# Mutating an antibody Fv against a bacterial DUF433 protein

Target, a bacterial DUF433 domain-containing protein: MRKSRVGKHLVIDPAICHGQLTFAGTRIPVQAVLTFLKMGYSMDRLLSEWPELRREAIEEAVELAAEALLERYPPALTP

Starting Fv: VH: QVQLQESGAELVRPGASVKLSCKASGYSITVNQMNWVKQRPGQGLEWIGNIIPQFGFINYNQKFKDKATLTVDKSSNTAYIQLSSPTSEDSAVYYCTRLENQIIYWGQGTTLTVSA VL: DIQLTQSPALMSASPGEKVTMTCSASSSDYWLYWYQQKPRSSPKPWIYLTSNLESGVPARFSGSGSGTSYSLTISSMEAEDAATYYCQQNGIKLSTFGGGTKLELK

The site was a largely helical patch with a hydrophobic core of Ala32, Phe36, Met39, Tyr41 and Trp50, bordered by charged residues including Arg45 and Glu49. Residues labelled VH or VL belong to the binder, and all others to the target. Numbering is sequential along each chain rather than by an antibody scheme.

All structures and effects on binding were computed, and none was tested experimentally.

## 1. VH L99V

VH L99V appeared inconsequential for predicted binding. In CDR-H3, VH Leu99 had packed against Met39, which the shorter valine only grazed, and VH Phe55 lost contact with Phe36. The interface seemed to tolerate this looser packing, but the starting design remained the running best.

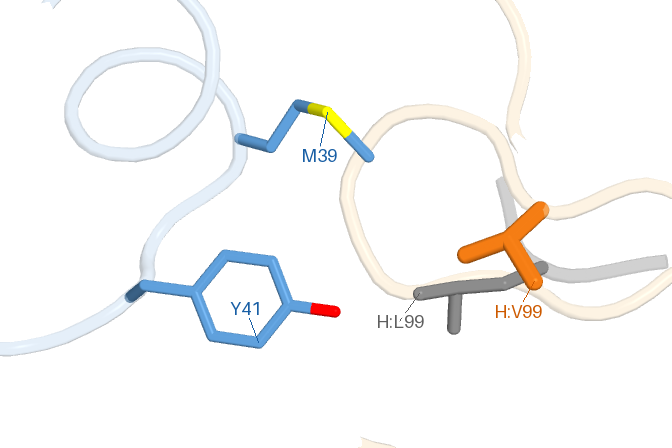
VH L99V beside Met39 and Tyr41, with the old side chain gray, the new one orange and target residues blue. Here and below, any dashes link polar atoms that lie close in one sampled model; the description keeps to bonds found in a majority of the models.

## 2. VL Y30L and L94Q

VL Y30L with L94Q was a predicted improvement on the running best. In CDR-L1, VL Tyr30 had lain against Arg45, whereas leucine hardly reached it. In CDR-L3, VL Gln94 skimmed Arg45 and Glu49 as the leucine had, and elsewhere VH Phe57 gained packing on Pro29. Glutamine may suit those charged neighbors better, though neither mutation was tested alone. Both were carried forward.

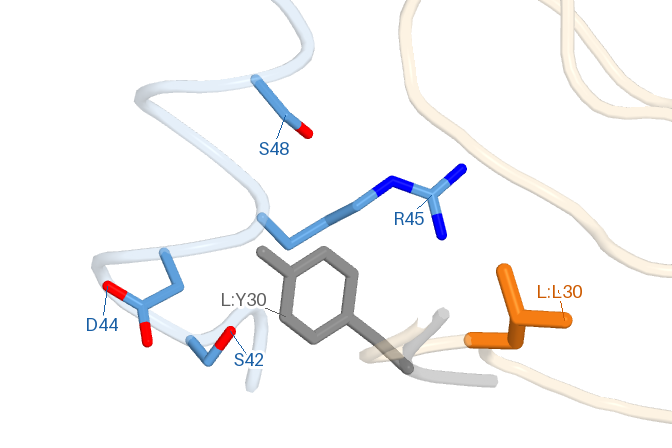
VL Y30L near Ser42, Asp44, Arg45 and Ser48.

## 3. VH F57I, VH Q102R and VL N90L

Together, VH F57I, VH Q102R and VL N90L were expected to lower affinity. The CDR-H2 ring of VH Phe57 had covered Pro29, Ala32, Phe36 and Trp50, while isoleucine held no lasting contact. VH Phe55 also left Phe36. VH Arg102 preserved the glutamine's hydrogen bond to the Met39 backbone, and VL Leu90 added a backbone hydrogen bond to Arg45. Lost aromatic packing was the likeliest cause, and the set was dropped.

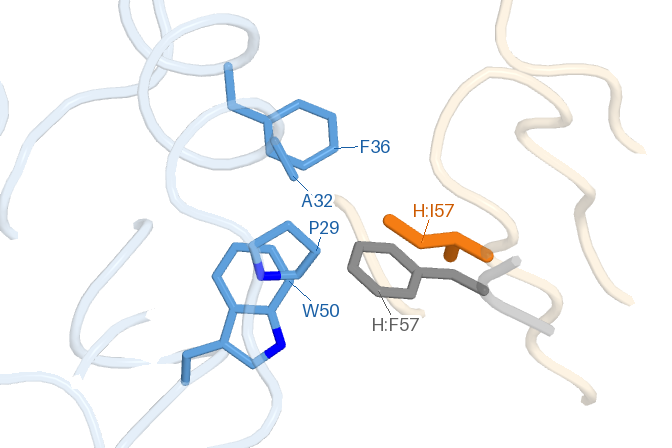
VH F57I among Pro29, Ala32, Phe36 and Trp50.

## 4. VH F57I and VL G91E

The variant carrying VH F57I and VL G91E was predicted to lose much of its affinity. It could not be placed reliably on the target, so its contacts were unknown. Besides removing the VH Phe57 ring, it put an acid where CDR-L3 had a glycine close to Tyr41, Arg45 and Glu49. Lost packing, crowding or repulsion from Glu49 could each have contributed. Neither mutation was kept.

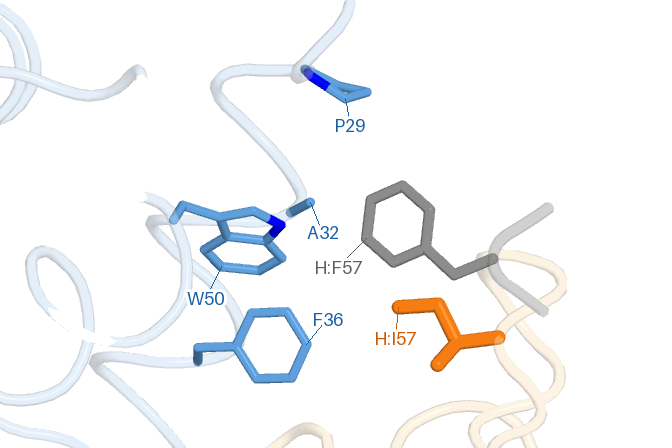
VH F57I with Pro29, Ala32, Phe36 and Trp50.

## 5. VH N101E

In the presence of VH N101E, modeled binding appeared enhanced. VH Asn101 in CDR-H3 had no stable partner on the target, but glutamate formed a salt bridge with Lys38. Its extra length and negative charge probably brought this lysine into the interface. The variant became the running best.

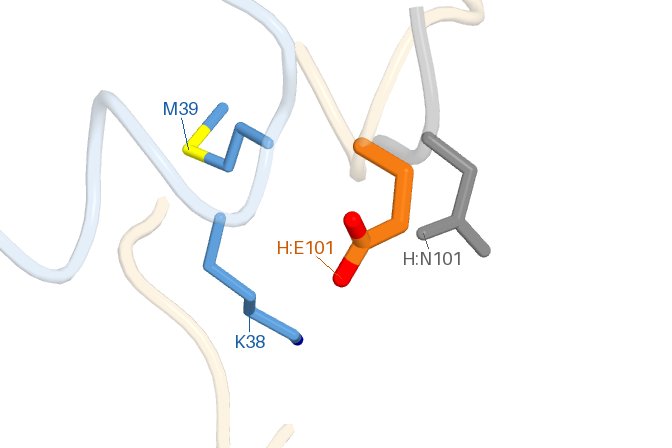
VH N101E beside Lys38 and Met39.

## 6. VL L32M

VL L32M appeared neutral for computed binding. Neither leucine nor methionine at this CDR-L1 position made sustained contact with the target, so exchanging one hydrophobic side chain for another presumably had little to alter. The leucine stayed.

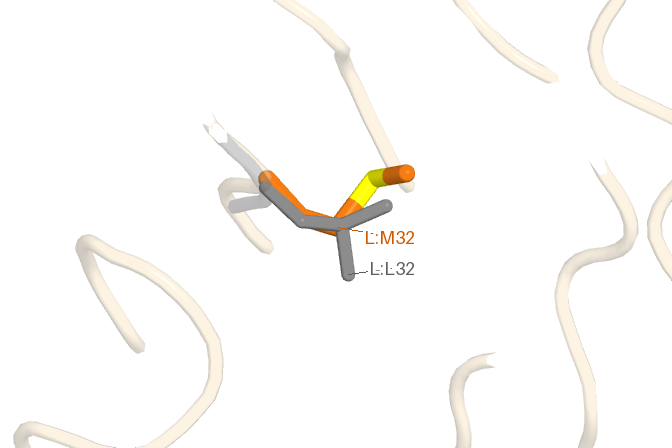
VL L32M, with no target residue close enough to be drawn.

## 7. VH V31S, VH Q54K and VL N90L

The combination of VH V31S, VH Q54K and VL N90L improved on the running best in the prediction. VH Ser31, like the valine, stayed clear of the target, and VH Lys54 only brushed Gln31, as the glutamine had. VL Leu90 kept the asparagine's faint contact with Tyr41 but not with Arg45.

The larger changes lay nearby. VL Ser28 and VL Gly91 gained backbone hydrogen bonds to Arg45 and Tyr41, respectively, and VL Ile92 reached Leu46, while VL Gln89 lost its bond to Arg45. This suggested that the VL loops had settled differently, though no single mutation could be credited. All three were carried forward.

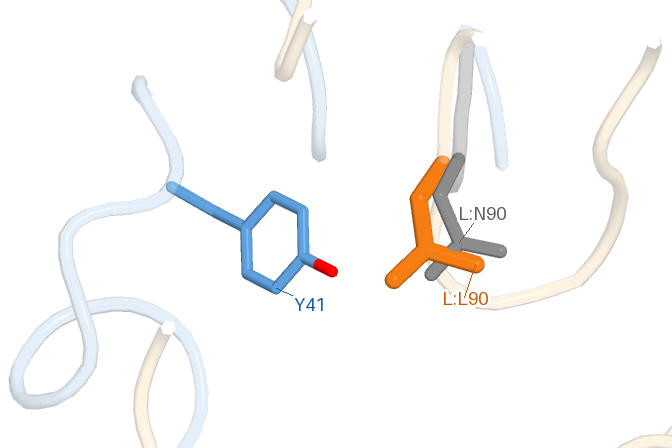
VL N90L beside Tyr41.

## 8. VH F55L and F57Y

VH F55L with F57Y was expected to lower affinity sharply. No trustworthy bound structure emerged. VH Phe55 had rested on Gln31, Ala32, Thr35 and Phe36, next to the patch covered by VH Phe57. Leucine offers less flat surface, and tyrosine may have pushed a hydroxyl into nonpolar surroundings, but these effects could not be separated. Both phenylalanines were retained.

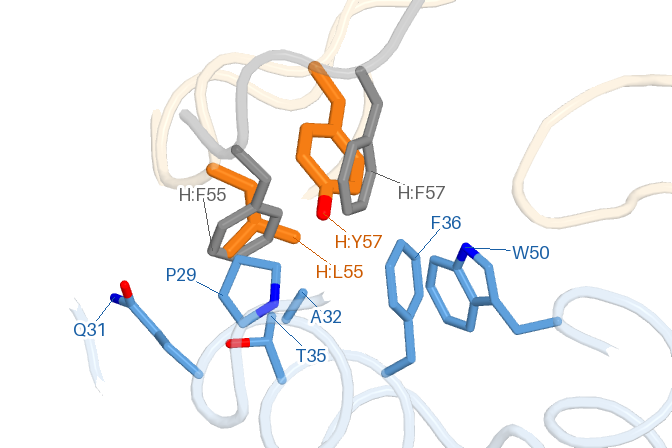
VH F55L and F57Y facing Pro29, Gln31, Ala32, Thr35, Phe36 and Trp50.

## 9. VH Q33T

The VH Q33T variant was predicted to gain affinity. Neither glutamine nor threonine at this CDR-H1 position engaged the target consistently, so contacts did not explain the gain. The smaller, branched side chain might have helped support neighboring loops. This became the running best.

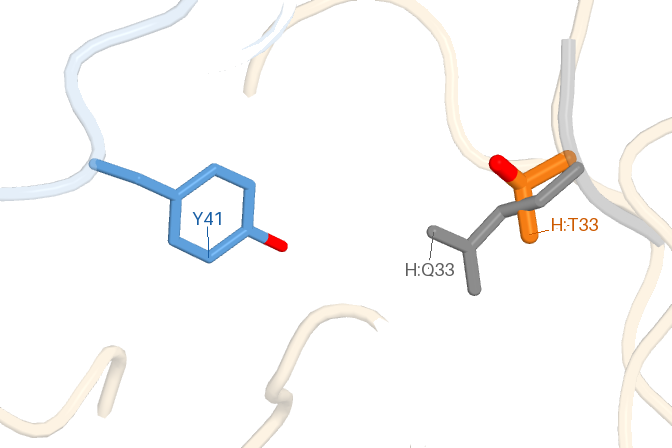
VH Q33T near Tyr41.

## 10. VL K93R

With VL K93R present, predicted binding appeared unaffected. Arginine reproduced what the CDR-L3 lysine had done, hydrogen bonding with Glu49 through backbone atoms and packing on Glu49 and Trp50. Either long, positive side chain seemed to fit beside this acid and ring. The lysine was kept.

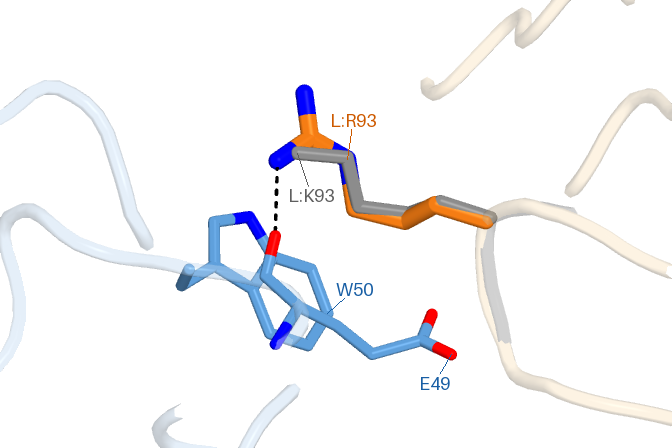
VL K93R against Glu49 and Trp50.

## 11. VL D29W and I92L

VL D29W with I92L appeared strongly detrimental to modeled binding. VL Asp29 had sat near the like-charged Asp44 while its backbone bonded to Arg45. Tryptophan removed the charge and packed on Asp44, but that bond disappeared, as did the one from VL Ser28 to Arg45.

VL Leu92 retained the isoleucine's contacts with Phe36, Tyr41, Glu49 and Trp50 but missed Leu46, and VH Phe57 lost Pro29. Any relief of repulsion was apparently outweighed by a poorer fit from one or both mutations. The pair was discarded.

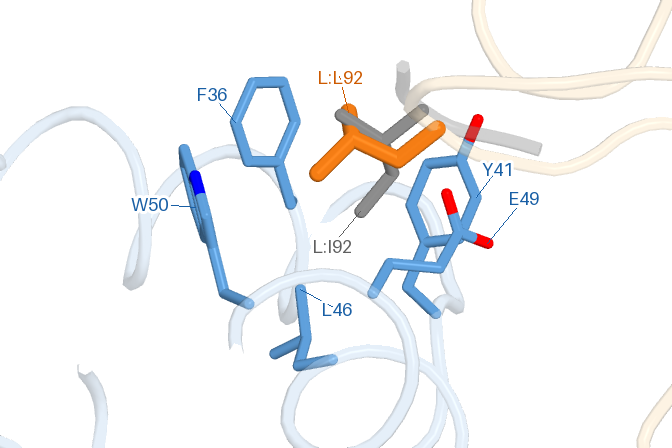
VL I92L among Phe36, Tyr41, Leu46, Glu49 and Trp50.

## 12. VL G91L

VL G91L was a predicted regression from the running best. Leucine packed on Arg45 but gave up the glycine's backbone hydrogen bond to Tyr41. VL Ile92 lost Leu46, and VL Gln94 lost a hydrogen bond it had by then formed with Glu49. VL Asp29 traded its proximity to Asp44 for a bond to Ser42, evidently too little compensation. The added side chain probably displaced CDR-L3, and the glycine stayed.

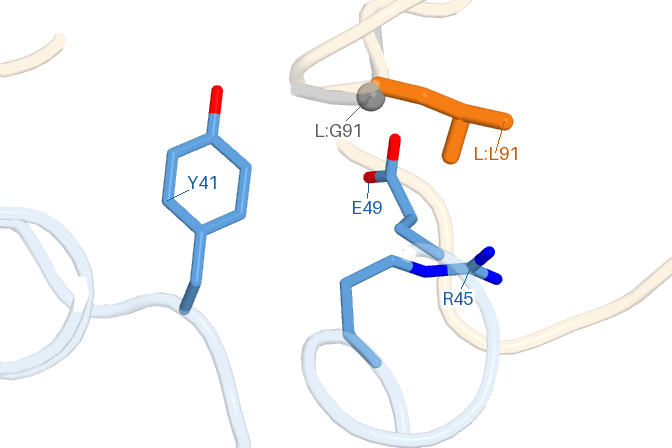
VL G91L beside Tyr41, Arg45 and Glu49.

## 13. VL K93E

VL K93E was expected to reduce affinity greatly. Glutamate packed on Trp50 and hydrogen bonded to it, but lost the lysine's contacts with Glu49. The backbone bonds from VL Ser28 to Arg45 and from VL Gly91 to Tyr41 also vanished. Since arginine had been tolerated, repulsion from Glu49 was a plausible cause. The mutation was dropped.

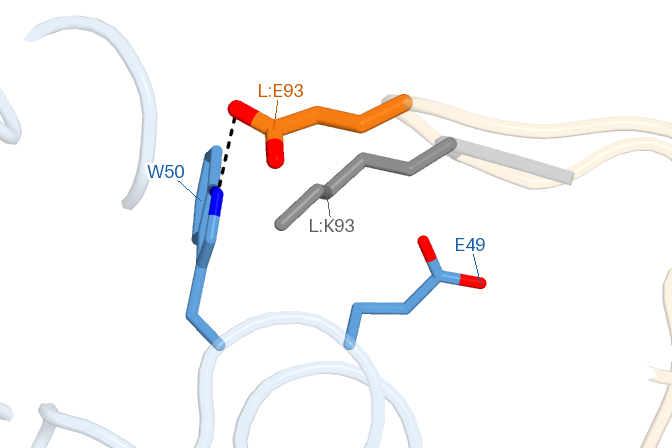
VL K93E beside Glu49 and Trp50.

## 14. VL L30G, W31Y and L90Y

The variant with VL L30G, W31Y and L90Y was predicted to suffer a large loss of affinity. Its placement was too uncertain to assign contacts. Previously, VL Leu30 had grazed Arg45, VL Trp31 had covered Met39, Gly40 and Tyr41, and the VL Leu90 backbone had bonded to Tyr41. A floppier CDR-L1, a smaller ring over Met39 or extra bulk in CDR-L3 might each have hurt. None was carried forward.

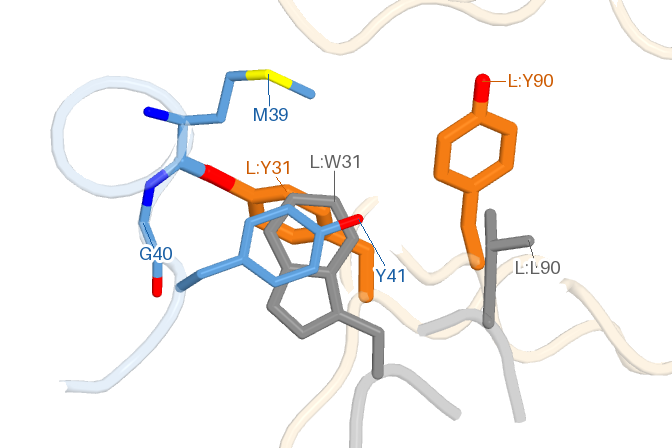
VL W31Y and L90Y near Met39, Gly40 and Tyr41.

## 15. VL G91Y

In the presence of VL G91Y, computed binding appeared diminished. Tyrosine hydrogen bonded to Arg45 and packed on Arg45 and Glu49, yet the glycine's bond to Tyr41 was lost. As with leucine, VL Asp29 bonded to Ser42, while VL Ile92 lost Leu46 and VL Gln94 its bond to Glu49. The repeated pattern suggested that bulk here disturbed the loop, even when it made contacts of its own. The glycine was retained.

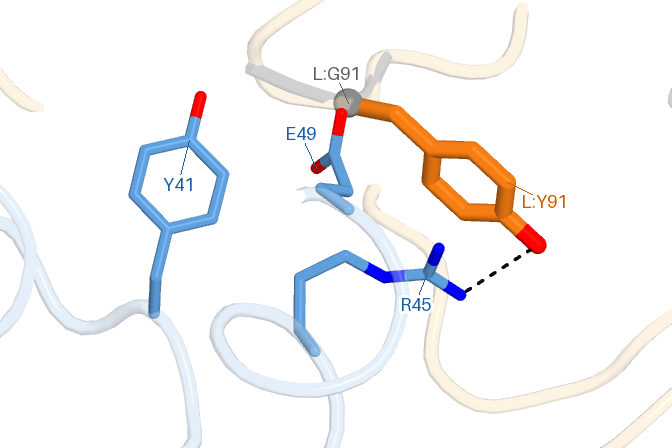
VL G91Y beside Tyr41, Arg45 and Glu49.

## The best design and what the target favored

The best design came from round 9, combining VH V31S, Q33T, Q54K and N101E with VL Y30L, N90L and L94Q. It was predicted to bind far better than the start, with a confidently modeled interface.

Final Fv: VH: QVQLQESGAELVRPGASVKLSCKASGYSITSNTMNWVKQRPGQGLEWIGNIIPKFGFINYNQKFKDKATLTVDKSSNTAYIQLSSPTSEDSAVYYCTRLEEQIIYWGQGTTLTVSA VL: DIQLTQSPALMSASPGEKVTMTCSASSSDLWLYWYQQKPRSSPKPWIYLTSNLESGVPARFSGSGSGTSYSLTISSMEAEDAATYYCQQLGIKQSTFGGGTKLELK

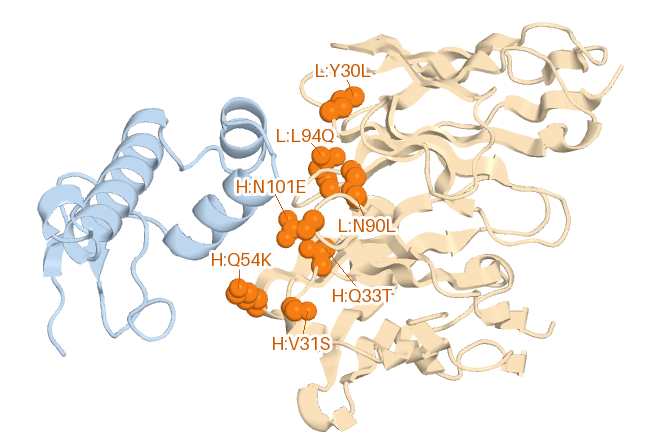
The final complex, with the target pale blue, the binder pale orange and side chains that differ from the start shown as orange spheres.

The predictions favored hydrophobic cover for the target's core: VH Phe55 and VH Phe57 across Ala32 and its neighbors, VL Trp31 over Met39 to Tyr41, and VL Ile92 among Phe36, Tyr41, Leu46 and Trp50. Every variant replacing one of these fared worse, although always with other mutations present. At the edges, the models favored an acid at VH position 101 for Lys38, lysine or arginine at VL position 93 for Glu49, and a small threonine at the noncontacting VH position 33.

They also favored keeping VL Gly91 and the VL backbone hydrogen bonds to Tyr41, Arg45 and Glu49. The clearest things to avoid were a bulky side chain at VL position 91 and a negative charge at VL position 93.